Design review: a nanobody against a DUF222 domain-containing protein from Acidobacteriota

Target sequence: MSQPHDPFQNLPDSARLWLVALDRPLSGEARARLQEGMEAILGQWRHKGHAYQGAFALVRDRILAVAEPDLASAPSGCAIDGMLRKVRHLVAGLDLGEVDAASAVLVDAGGLRAVPKAELEARLQDGSLGPDTPVLDLSLYTVGDLRAGKLEAPLARTWIGRKFKVA

Starting nanobody (VHH): EVQLVESGGGLVQAGGSLRLSCAASGFTSDFFIMDWYRQAPGKQRVVVASIYGPKLTIYSNSVKGRFTISRDNAKNTVYLQMNSLKPEDTAVYYCAAFDSLDIDASDNEYWGQGTQVTVSS

This is the structural model for those sequences.
Amino acid sequence: MSQPHDPFQNLPDSARLWLVALDRPLSGEARARLQEGMEAILGQWRHKGHAYQGAFALVRDRILAVAEPDLASAPSGCAIDGMLRKVRHLVAGLDLGEVDAASAVLVDAGGLRAVPKAELEARLQDGSLGPDTPVLDLSLYTVGDLRAGKLEAPLARTWIGRKFKVA
Amino acid sequence: EVQLVESGGGLVQAGGSLRLSCAASGFTSDFFIMDWYRQAPGKQRVVVASIYGPKLTIYSNSVKGRFTISRDNAKNTVYLQMNSLKPEDTAVYYCAAFDSLDIDASDNEYWGQGTQVTVSS
């Protein structure tokens, strides 16, 4: 029997996804407290007064992924902003930081490492970052893409490659 | 509509205790995030304690071990038990709540009017 550990197992591939990169990996009590807070936030999530079956996971011990079921109509931008604000309130309350969305998150033998936006162009020019550098693509927005393993990608195939025209 | 009313503030000597209450009406059901904030004279309002759902409690380092947040759902009331009070705990204390997340609606954040706590040396 396979282990039941995928909180997204009941969601379609088209389900909307949001990623929040934490400034450090979590384990033990810190991970458990984040999970409990996320359960409280998602337990309050409603659609027209009914419980809304969103889900979450902590990917690679550091990437908080939040997903919602695909609905016949899209949620409003204000509702999404409100949910994310509560998630960020929880993250800050646990004394965790977020990696800036404009940073690159590198994947190497030592784990995940953020490269600040201000350094990206310089490192591309000096060759310490290149088109094949494995990075996390934090712009993923569907559960299906996460399941397909698209979270880790060569730099050239991410927003960084597009922004800096890296082939 | 959600309304929050704080009570229990007052003057207390250093080392003393107070229990603040935040009575809520108009709650939608379950829970939900409740916070206690404080604002000292001339300073920004900061969170000191939060409760997420039935049991997750979070405290700022300045109050950890001395303050306890709790909830009585039968009374729709959140408490802040403040022990071993220090003069630096002097502030107006506010409770805050988020009523619900609804994908069709704006985020709802509610605040009480505040209650003064003064700790004399």

The site on the target combines a helical face, spanning Arg33 to Gln44 and Cys78 to Leu94, with loops around Trp45 to Lys48 and Pro75. The binder's CDR1 and CDR2 lie against the helices, while CDR3 reaches both the loops and the target's basic pair, Arg85 and Lys86. Numbering is sequential along each chain and follows no antibody scheme.

All structures and binding outcomes here are computed, not measured. Each mutant carries substitutions in the parent, meaning the best binder so far.

Mutant 1 makes L56F and I58V in CDR2 and I103N in CDR3. Leu56 rests on target Arg33 and Glu36, Ile58 on target Gly93 and Leu94, and Ile103 among target Trp45, His47, Tyr52, Leu71 and Pro75. Predicted affinity increases, and this mutant becomes the parent. Phe56 extends to target Gly37 and Leu90, and Val58 keeps its neighbours. Asn103 gives up some packing but hydrogen-bonds to target Trp45. Broader helix coverage and the new polar bond are both plausible causes, though neither is isolated.

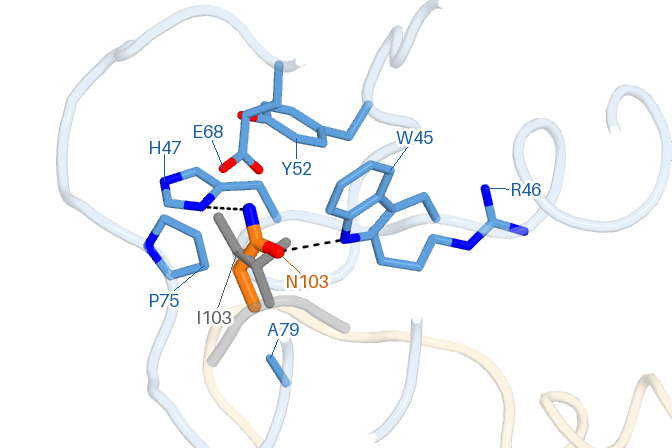
I103N among target Trp45, His47 and Pro75, with the old side chain gray, the new one orange and target residues blue. Only one of the repeated predictions is pictured each time, with dashes for its possible hydrogen bonds; only those that persist from model to model count as bonds in the text.

Mutant 2 makes S50T and Y52H in CDR2. Ser50 only grazes target His89, whereas binder Tyr52 lies against target Ile41 and Leu90 and hydrogen-bonds to His89 and the Leu90 backbone. The outcome is a steep decline in predicted binding. The mutant cannot be placed reliably, so its contacts are unknown. Histidine may be too short to supply both the packing and the hydrogen bonds of tyrosine.

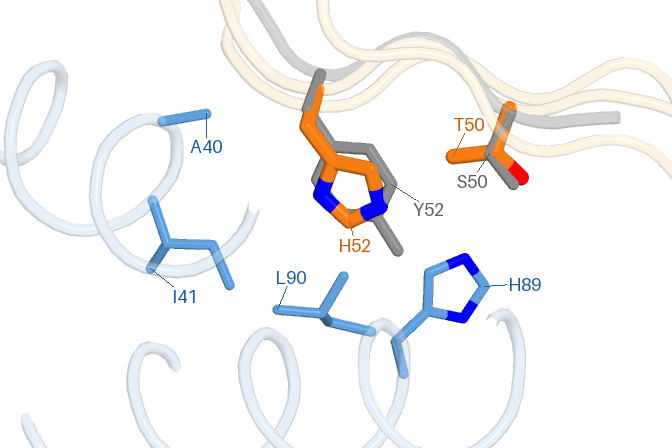
Y52H and S50T beside target Ile41, His89 and Leu90.

Mutant 3 makes F32T, F56H and N108Q, one in each CDR. Phe32 touches target Gln44, Phe56 covers target Arg33, Glu36, Gly37 and Leu90, and Asn108 has no lasting partner. Against the parent, the prediction is far worse, and no dependable pose emerges. Exchanging two phenyl rings for smaller, polar groups probably strips nonpolar cover from the helices.

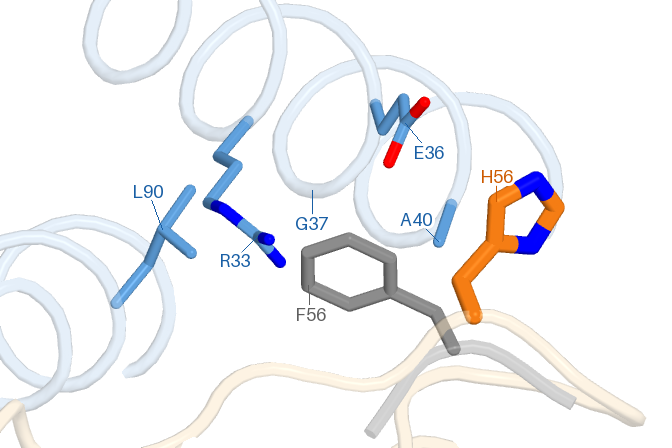
F56H beside target Arg33, Glu36, Gly37 and Leu90.

Mutant 4 makes D35S in CDR1 and D102Q and N103Y in CDR3. Asp35 hydrogen-bonds to target His89, Asp102 leans on target Arg46, and Asn103 bonds to target Trp45 and the backbones of Arg46 and Ser76. Modelled affinity decreases. Ser35 scarcely reaches His89, although binder Tyr37 now bonds to it, and Gln102 stays on Arg46. Tyr103 loses the Trp45 and Ser76 bonds, and binder Asp104 leaves target Lys48, suggesting that the ring fits poorly between the target loops.

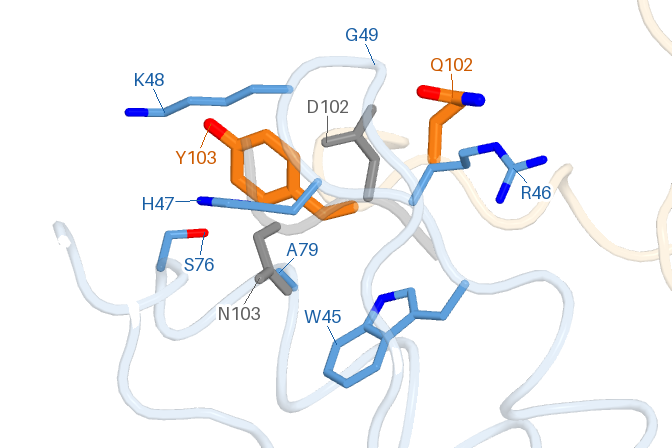
N103Y and D102Q near target Trp45, Arg46, His47 and Ser76.

Mutant 5 makes F56P, D102I and D104G. Phe56 spans the target helices, Asp102 touches target Arg46, and Asp104 lies against target Lys48 and bonds to its backbone. Predicted binding suffers a large decline, with no trustworthy placement. Proline removes the aromatic surface and restricts the CDR2 backbone, while glycine loosens CDR3 and removes a charge beside the lysine. Any of these effects could contribute.

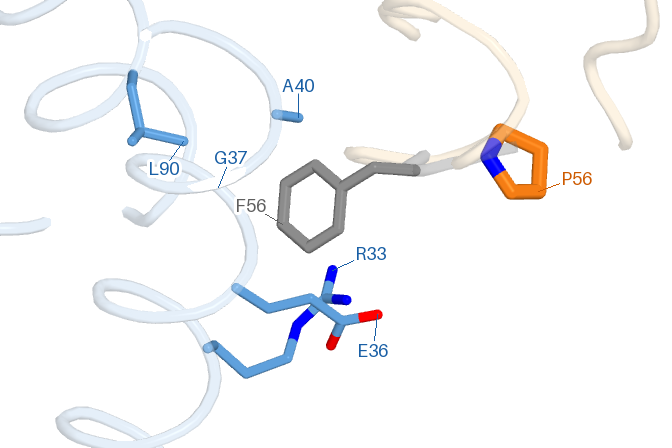
F56P laid onto the parent's pose, near target Arg33, Glu36, Gly37 and Leu90.

Mutant 6 makes T57W in CDR2, with N103F and D104W. The Thr57 backbone bonds to target Arg33, while Asn103 and Asp104 hold the target loop from Trp45 to Lys48. It is computed to be far worse than the parent. Trp57 keeps the backbone bond, but Phe103 trades the hydrogen bonds of asparagine for contact with target Trp45 and Met83, and Trp104 moves to target Glu68, Pro69 and Pro75. Binder Leu101 also loses packing, so the bulky pair appears to displace CDR3.

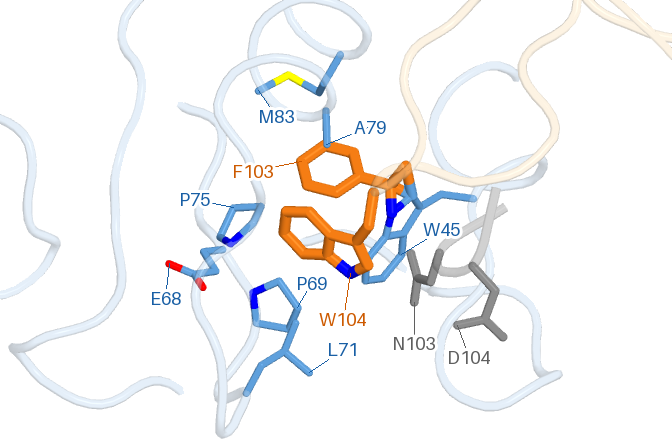
N103F and D104W near target Trp45, Glu68, Pro75 and Met83, with the parent laid onto the new pose.

Mutant 7 makes Y52N and N103R. Binder Tyr52 engages target Ile41, His89 and Leu90, and Asn103 sits against target His47 and Pro75 while bonding to Trp45. Expected affinity drops sharply, and the binding geometry is uncertain. Asparagine probably lacks the reach of tyrosine, and arginine brings a long, positive side chain toward an already basic loop, so both ends of the interface may suffer.

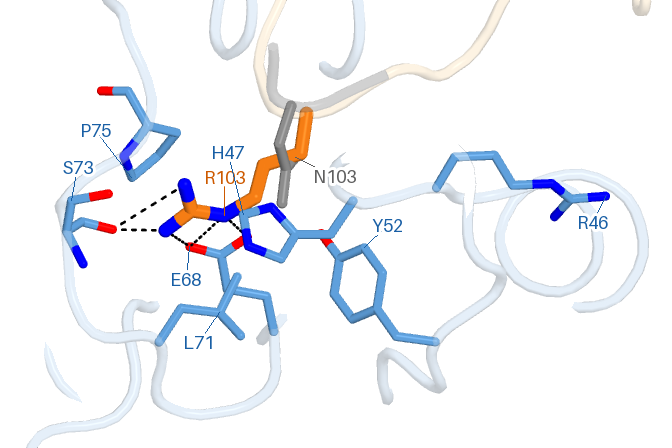
N103R among target Arg46, His47, Glu68 and Pro75.

Mutant 8 makes D35L in CDR1 and S106R in CDR3. Asp35 bonds to target His89, and Ser106 just brushes target Cys78. The result is a decline in modelled binding. Arg106 remains peripheral, Leu35 hardly meets His89, and binder Tyr52 loses its own bond to that histidine. A new salt bridge from binder Glu109 to target Arg85 seems insufficient to replace this polar network.

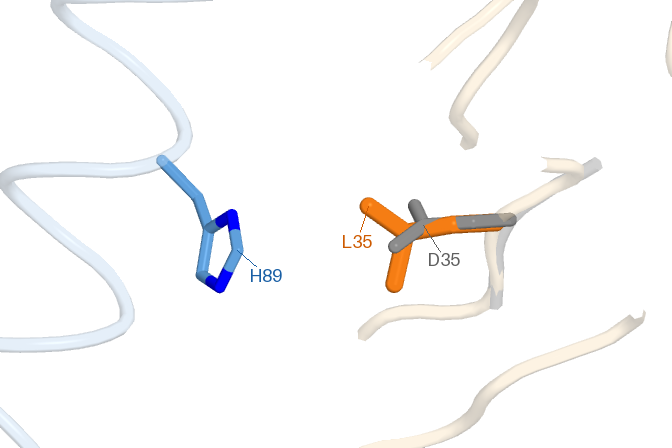
D35L beside target His89.

Mutant 9 makes D35S, S106P and D107M. Asp35 bonds to target His89 and Ser106 is peripheral, while Asp107 in CDR3 sits over target Gly82 and forms salt bridges with Arg85 and Lys86. The prediction ranks it below the parent. Ser35 loses the His89 bond, Pro106 skims Arg85, and Met107 touches Arg85 without pairing its charge. Binder Leu101 also loses its backbone bond to target Arg46. Lost charge pairing and a shifted loop are both likely costs.

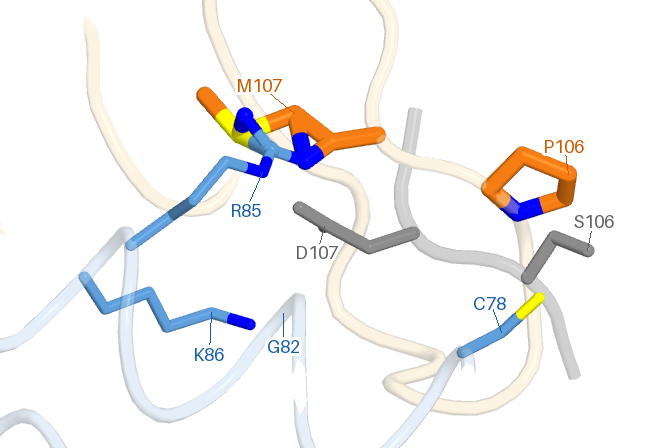
D107M and S106P near target Cys78, Gly82, Arg85 and Lys86.

Mutant 10 makes Y59K in CDR2, with D102Y and D107E. Tyr59 has no stable contact, Asp102 touches target Arg46, and Asp107 bridges target Arg85 and Lys86. Computed affinity decreases. Lys59 grazes target Gly93, Tyr102 moves onto target Trp45, and Glu107 pairs with Arg85 alone. Binder Leu101 and Asn103 both lose their backbone bonds to Arg46, which suggests that the larger side chains pull CDR3 out of register.

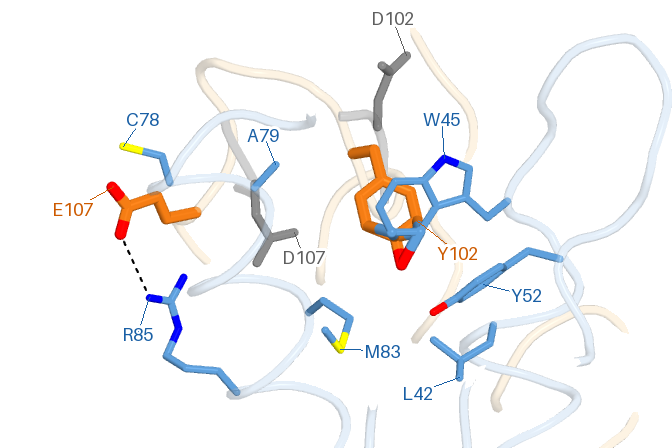
D102Y and D107E near target Trp45, Met83 and Arg85.

Mutant 11 makes K55R in CDR2 and F98N in CDR3. Lys55 has no persistent contact in the parent, and Phe98 lies on target Arg85, Lys86 and His89. Predicted binding improves, and this mutant becomes the parent. Arg55 also lacks a steady partner, and Asn98 only skims Arg85 and Lys86, so these contacts do not explain the gain. A smaller residue at 98 may let nearby binder residues settle more closely.

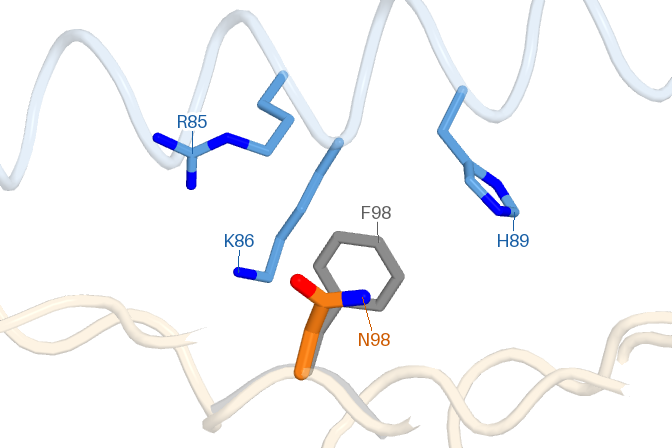
F98N beside target Arg85, Lys86 and His89.

Mutant 12 makes F32Y, D99N and L101V. Phe32 now nestles among target Ala40, Ile41, Gln44 and Lys86, and the Asp99 backbone bonds to that lysine. Leu101 contacts target Trp45, Ala79, Gly82 and Met83, with backbone bonds to Gln44 and Arg46. Relative to the parent, the prediction is worse. Asn99 keeps its bond, and Val101 keeps the Arg46 bond but loses Gln44, Ala79 and Gly82. Tyr32 makes no steady contact, perhaps because its hydroxyl has no room in a snug site.

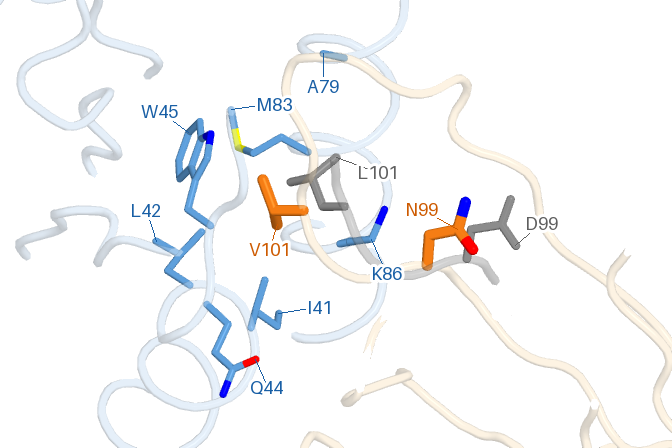
L101V and D99N near target Gln44, Trp45, Met83 and Lys86.

Mutant 13 makes N98L and D102I. Both original residues make only light contact, Asn98 with target Arg85 and Lys86, and Asp102 with target Arg46 and Ala79. Predicted affinity falls. Leu98 settles against the basic pair, while Ile102 has no steady partner. Binder Leu101 loses its Arg46 bond and Asn103 its bond to target Trp45, so the cost probably comes through altered loop shape.

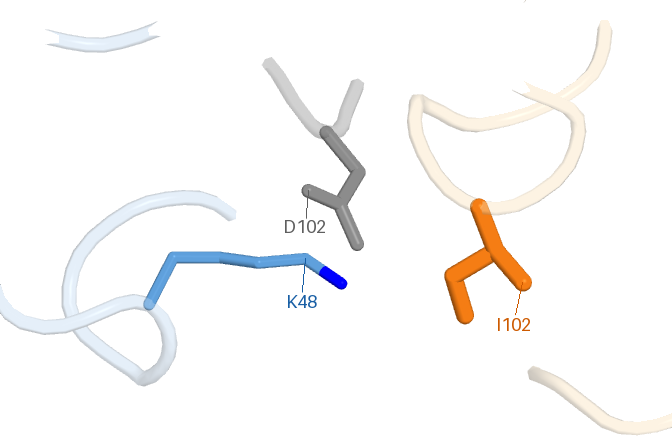
D102I with target Lys48, the parent laid onto the new pose.

Mutant 14 makes F32K, L101Y and D107N. Phe32 and Leu101 supply nonpolar contact around target Ile41 and Met83 respectively, and Asp107 pairs with target Arg85 and Lys86. The modelled outcome is a severe decline in binding, with no credible pose. Likely burdens include a lysine placed near target Lys86, a tyrosine crowding the leucine's space, and the loss of a complementary charge.

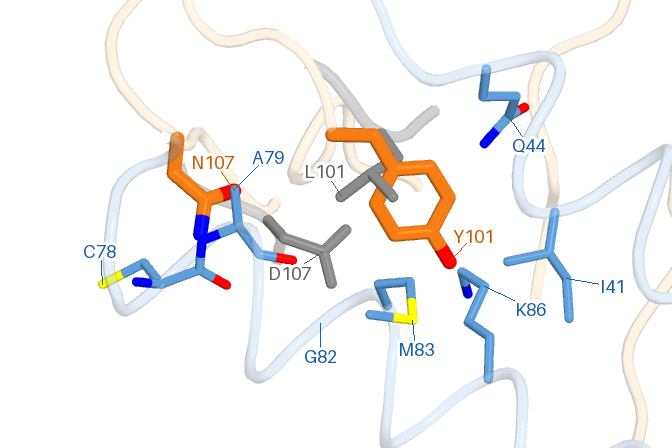
L101Y and D107N near target Gln44, Gly82, Met83 and Lys86.

Mutant 15 makes N98L, N103I and N108L, all in CDR3. Asn98 brushes the target's basic pair, Asn103 hydrogen-bonds to target Trp45 and His47, and Asn108 has no regular partner. It is predicted to bind less well than the parent. Leu98 meets target Arg85 and His89, and Leu108 stays free. Ile103 packs into the loop but cannot make side-chain hydrogen bonds, and binder Phe32 and Leu101 each lose some packing. Added hydrophobicity seems a poor exchange for polar fit here.

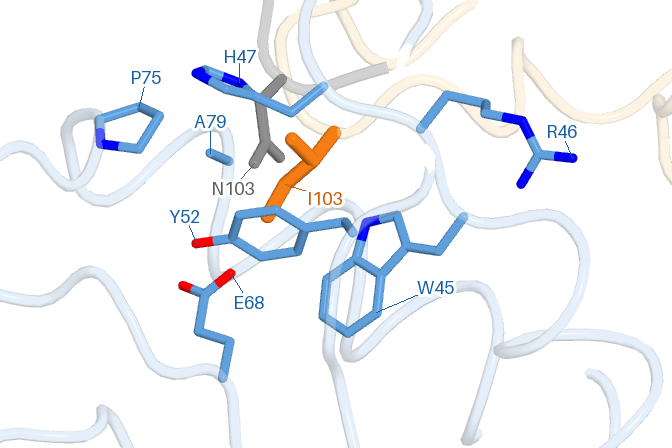
N103I among target Trp45, His47, Tyr52 and Pro75.

Mutant 16 makes S100L and D102I, on either side of binder Leu101. Ser100 lightly touches target Gln44, as Asp102 does target Arg46 and Ala79. Expected affinity decreases greatly. Leu100 grazes target Lys86 and Ile102 lands on target Gly82, while Leu101 loses its Arg46 bond and binder Asn103 parts from target Trp45. The small polar flanking residues probably help position the loop despite making little contact themselves.

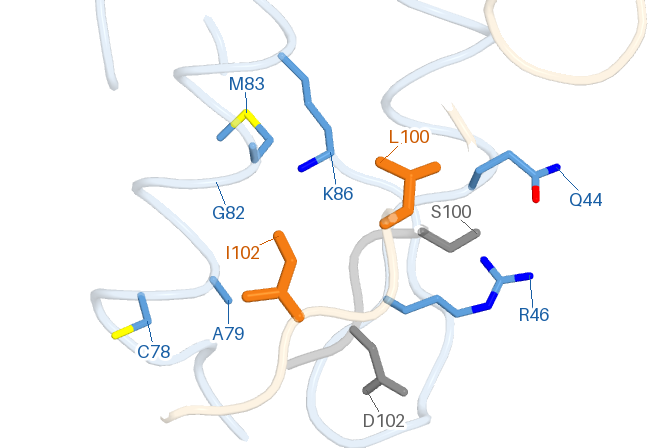
D102I and S100L near target Arg46, Gly82 and Lys86, with the parent laid onto the new pose.

The best design is mutant 11, which carries K55R, L56F, I58V, F98N and I103N. It is predicted to bind better than the starting nanobody, with moderate confidence in the modelled interface.

Final sequence: EVQLVESGGGLVQAGGSLRLSCAASGFTSDFFIMDWYRQAPGKQRVVVASIYGPRFTVYSNSVKGRFTISRDNAKNTVYLQMNSLKPEDTAVYYCAANDSLDNDASDNEYWGQGTQVTVSS

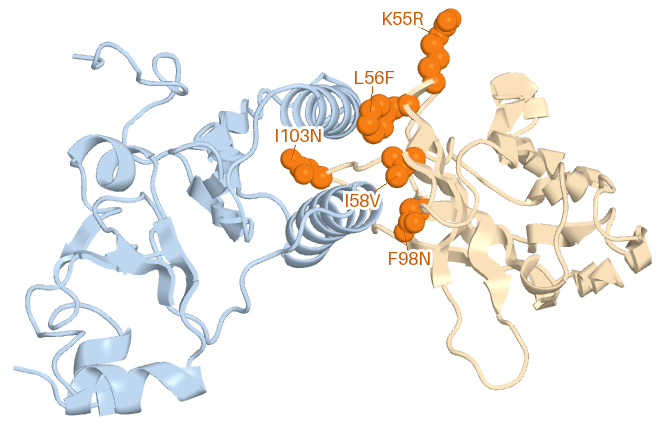
The whole final complex, with the target pale blue, the binder pale orange and side chains that differ from the start as orange spheres.

Every mutant combines substitutions, so preferences at single positions are inferences. On the helices, the predictions favor aromatic binder residues: Phe32 against target Ala40, Ile41 and Gln44, Tyr52 against target His89 and Leu90, and Phe56 across target Gly37 and Leu90. They also favor Asp35 as a hydrogen-bond partner for target His89, and accept a compact aliphatic residue at binder position 58.

In CDR3, the predictions favor backbone pairing of Leu101 and Asn103 with target Arg46, the leucine filling the space by target Trp45 and Met83 and the asparagine bonding to Trp45 and His47. Binder Asp104 and Asp107 complement target Lys48 and the Arg85 and Lys86 pair, while small polar residues are preferred at binder positions 98, 100 and 102. The predictions argue against replacing the helix-facing aromatics, removing those acids, putting bulky residues at 103 or 104, or flanking Leu101 with large hydrophobic side chains, which repeatedly accompanies loss of its backbone bond to the target.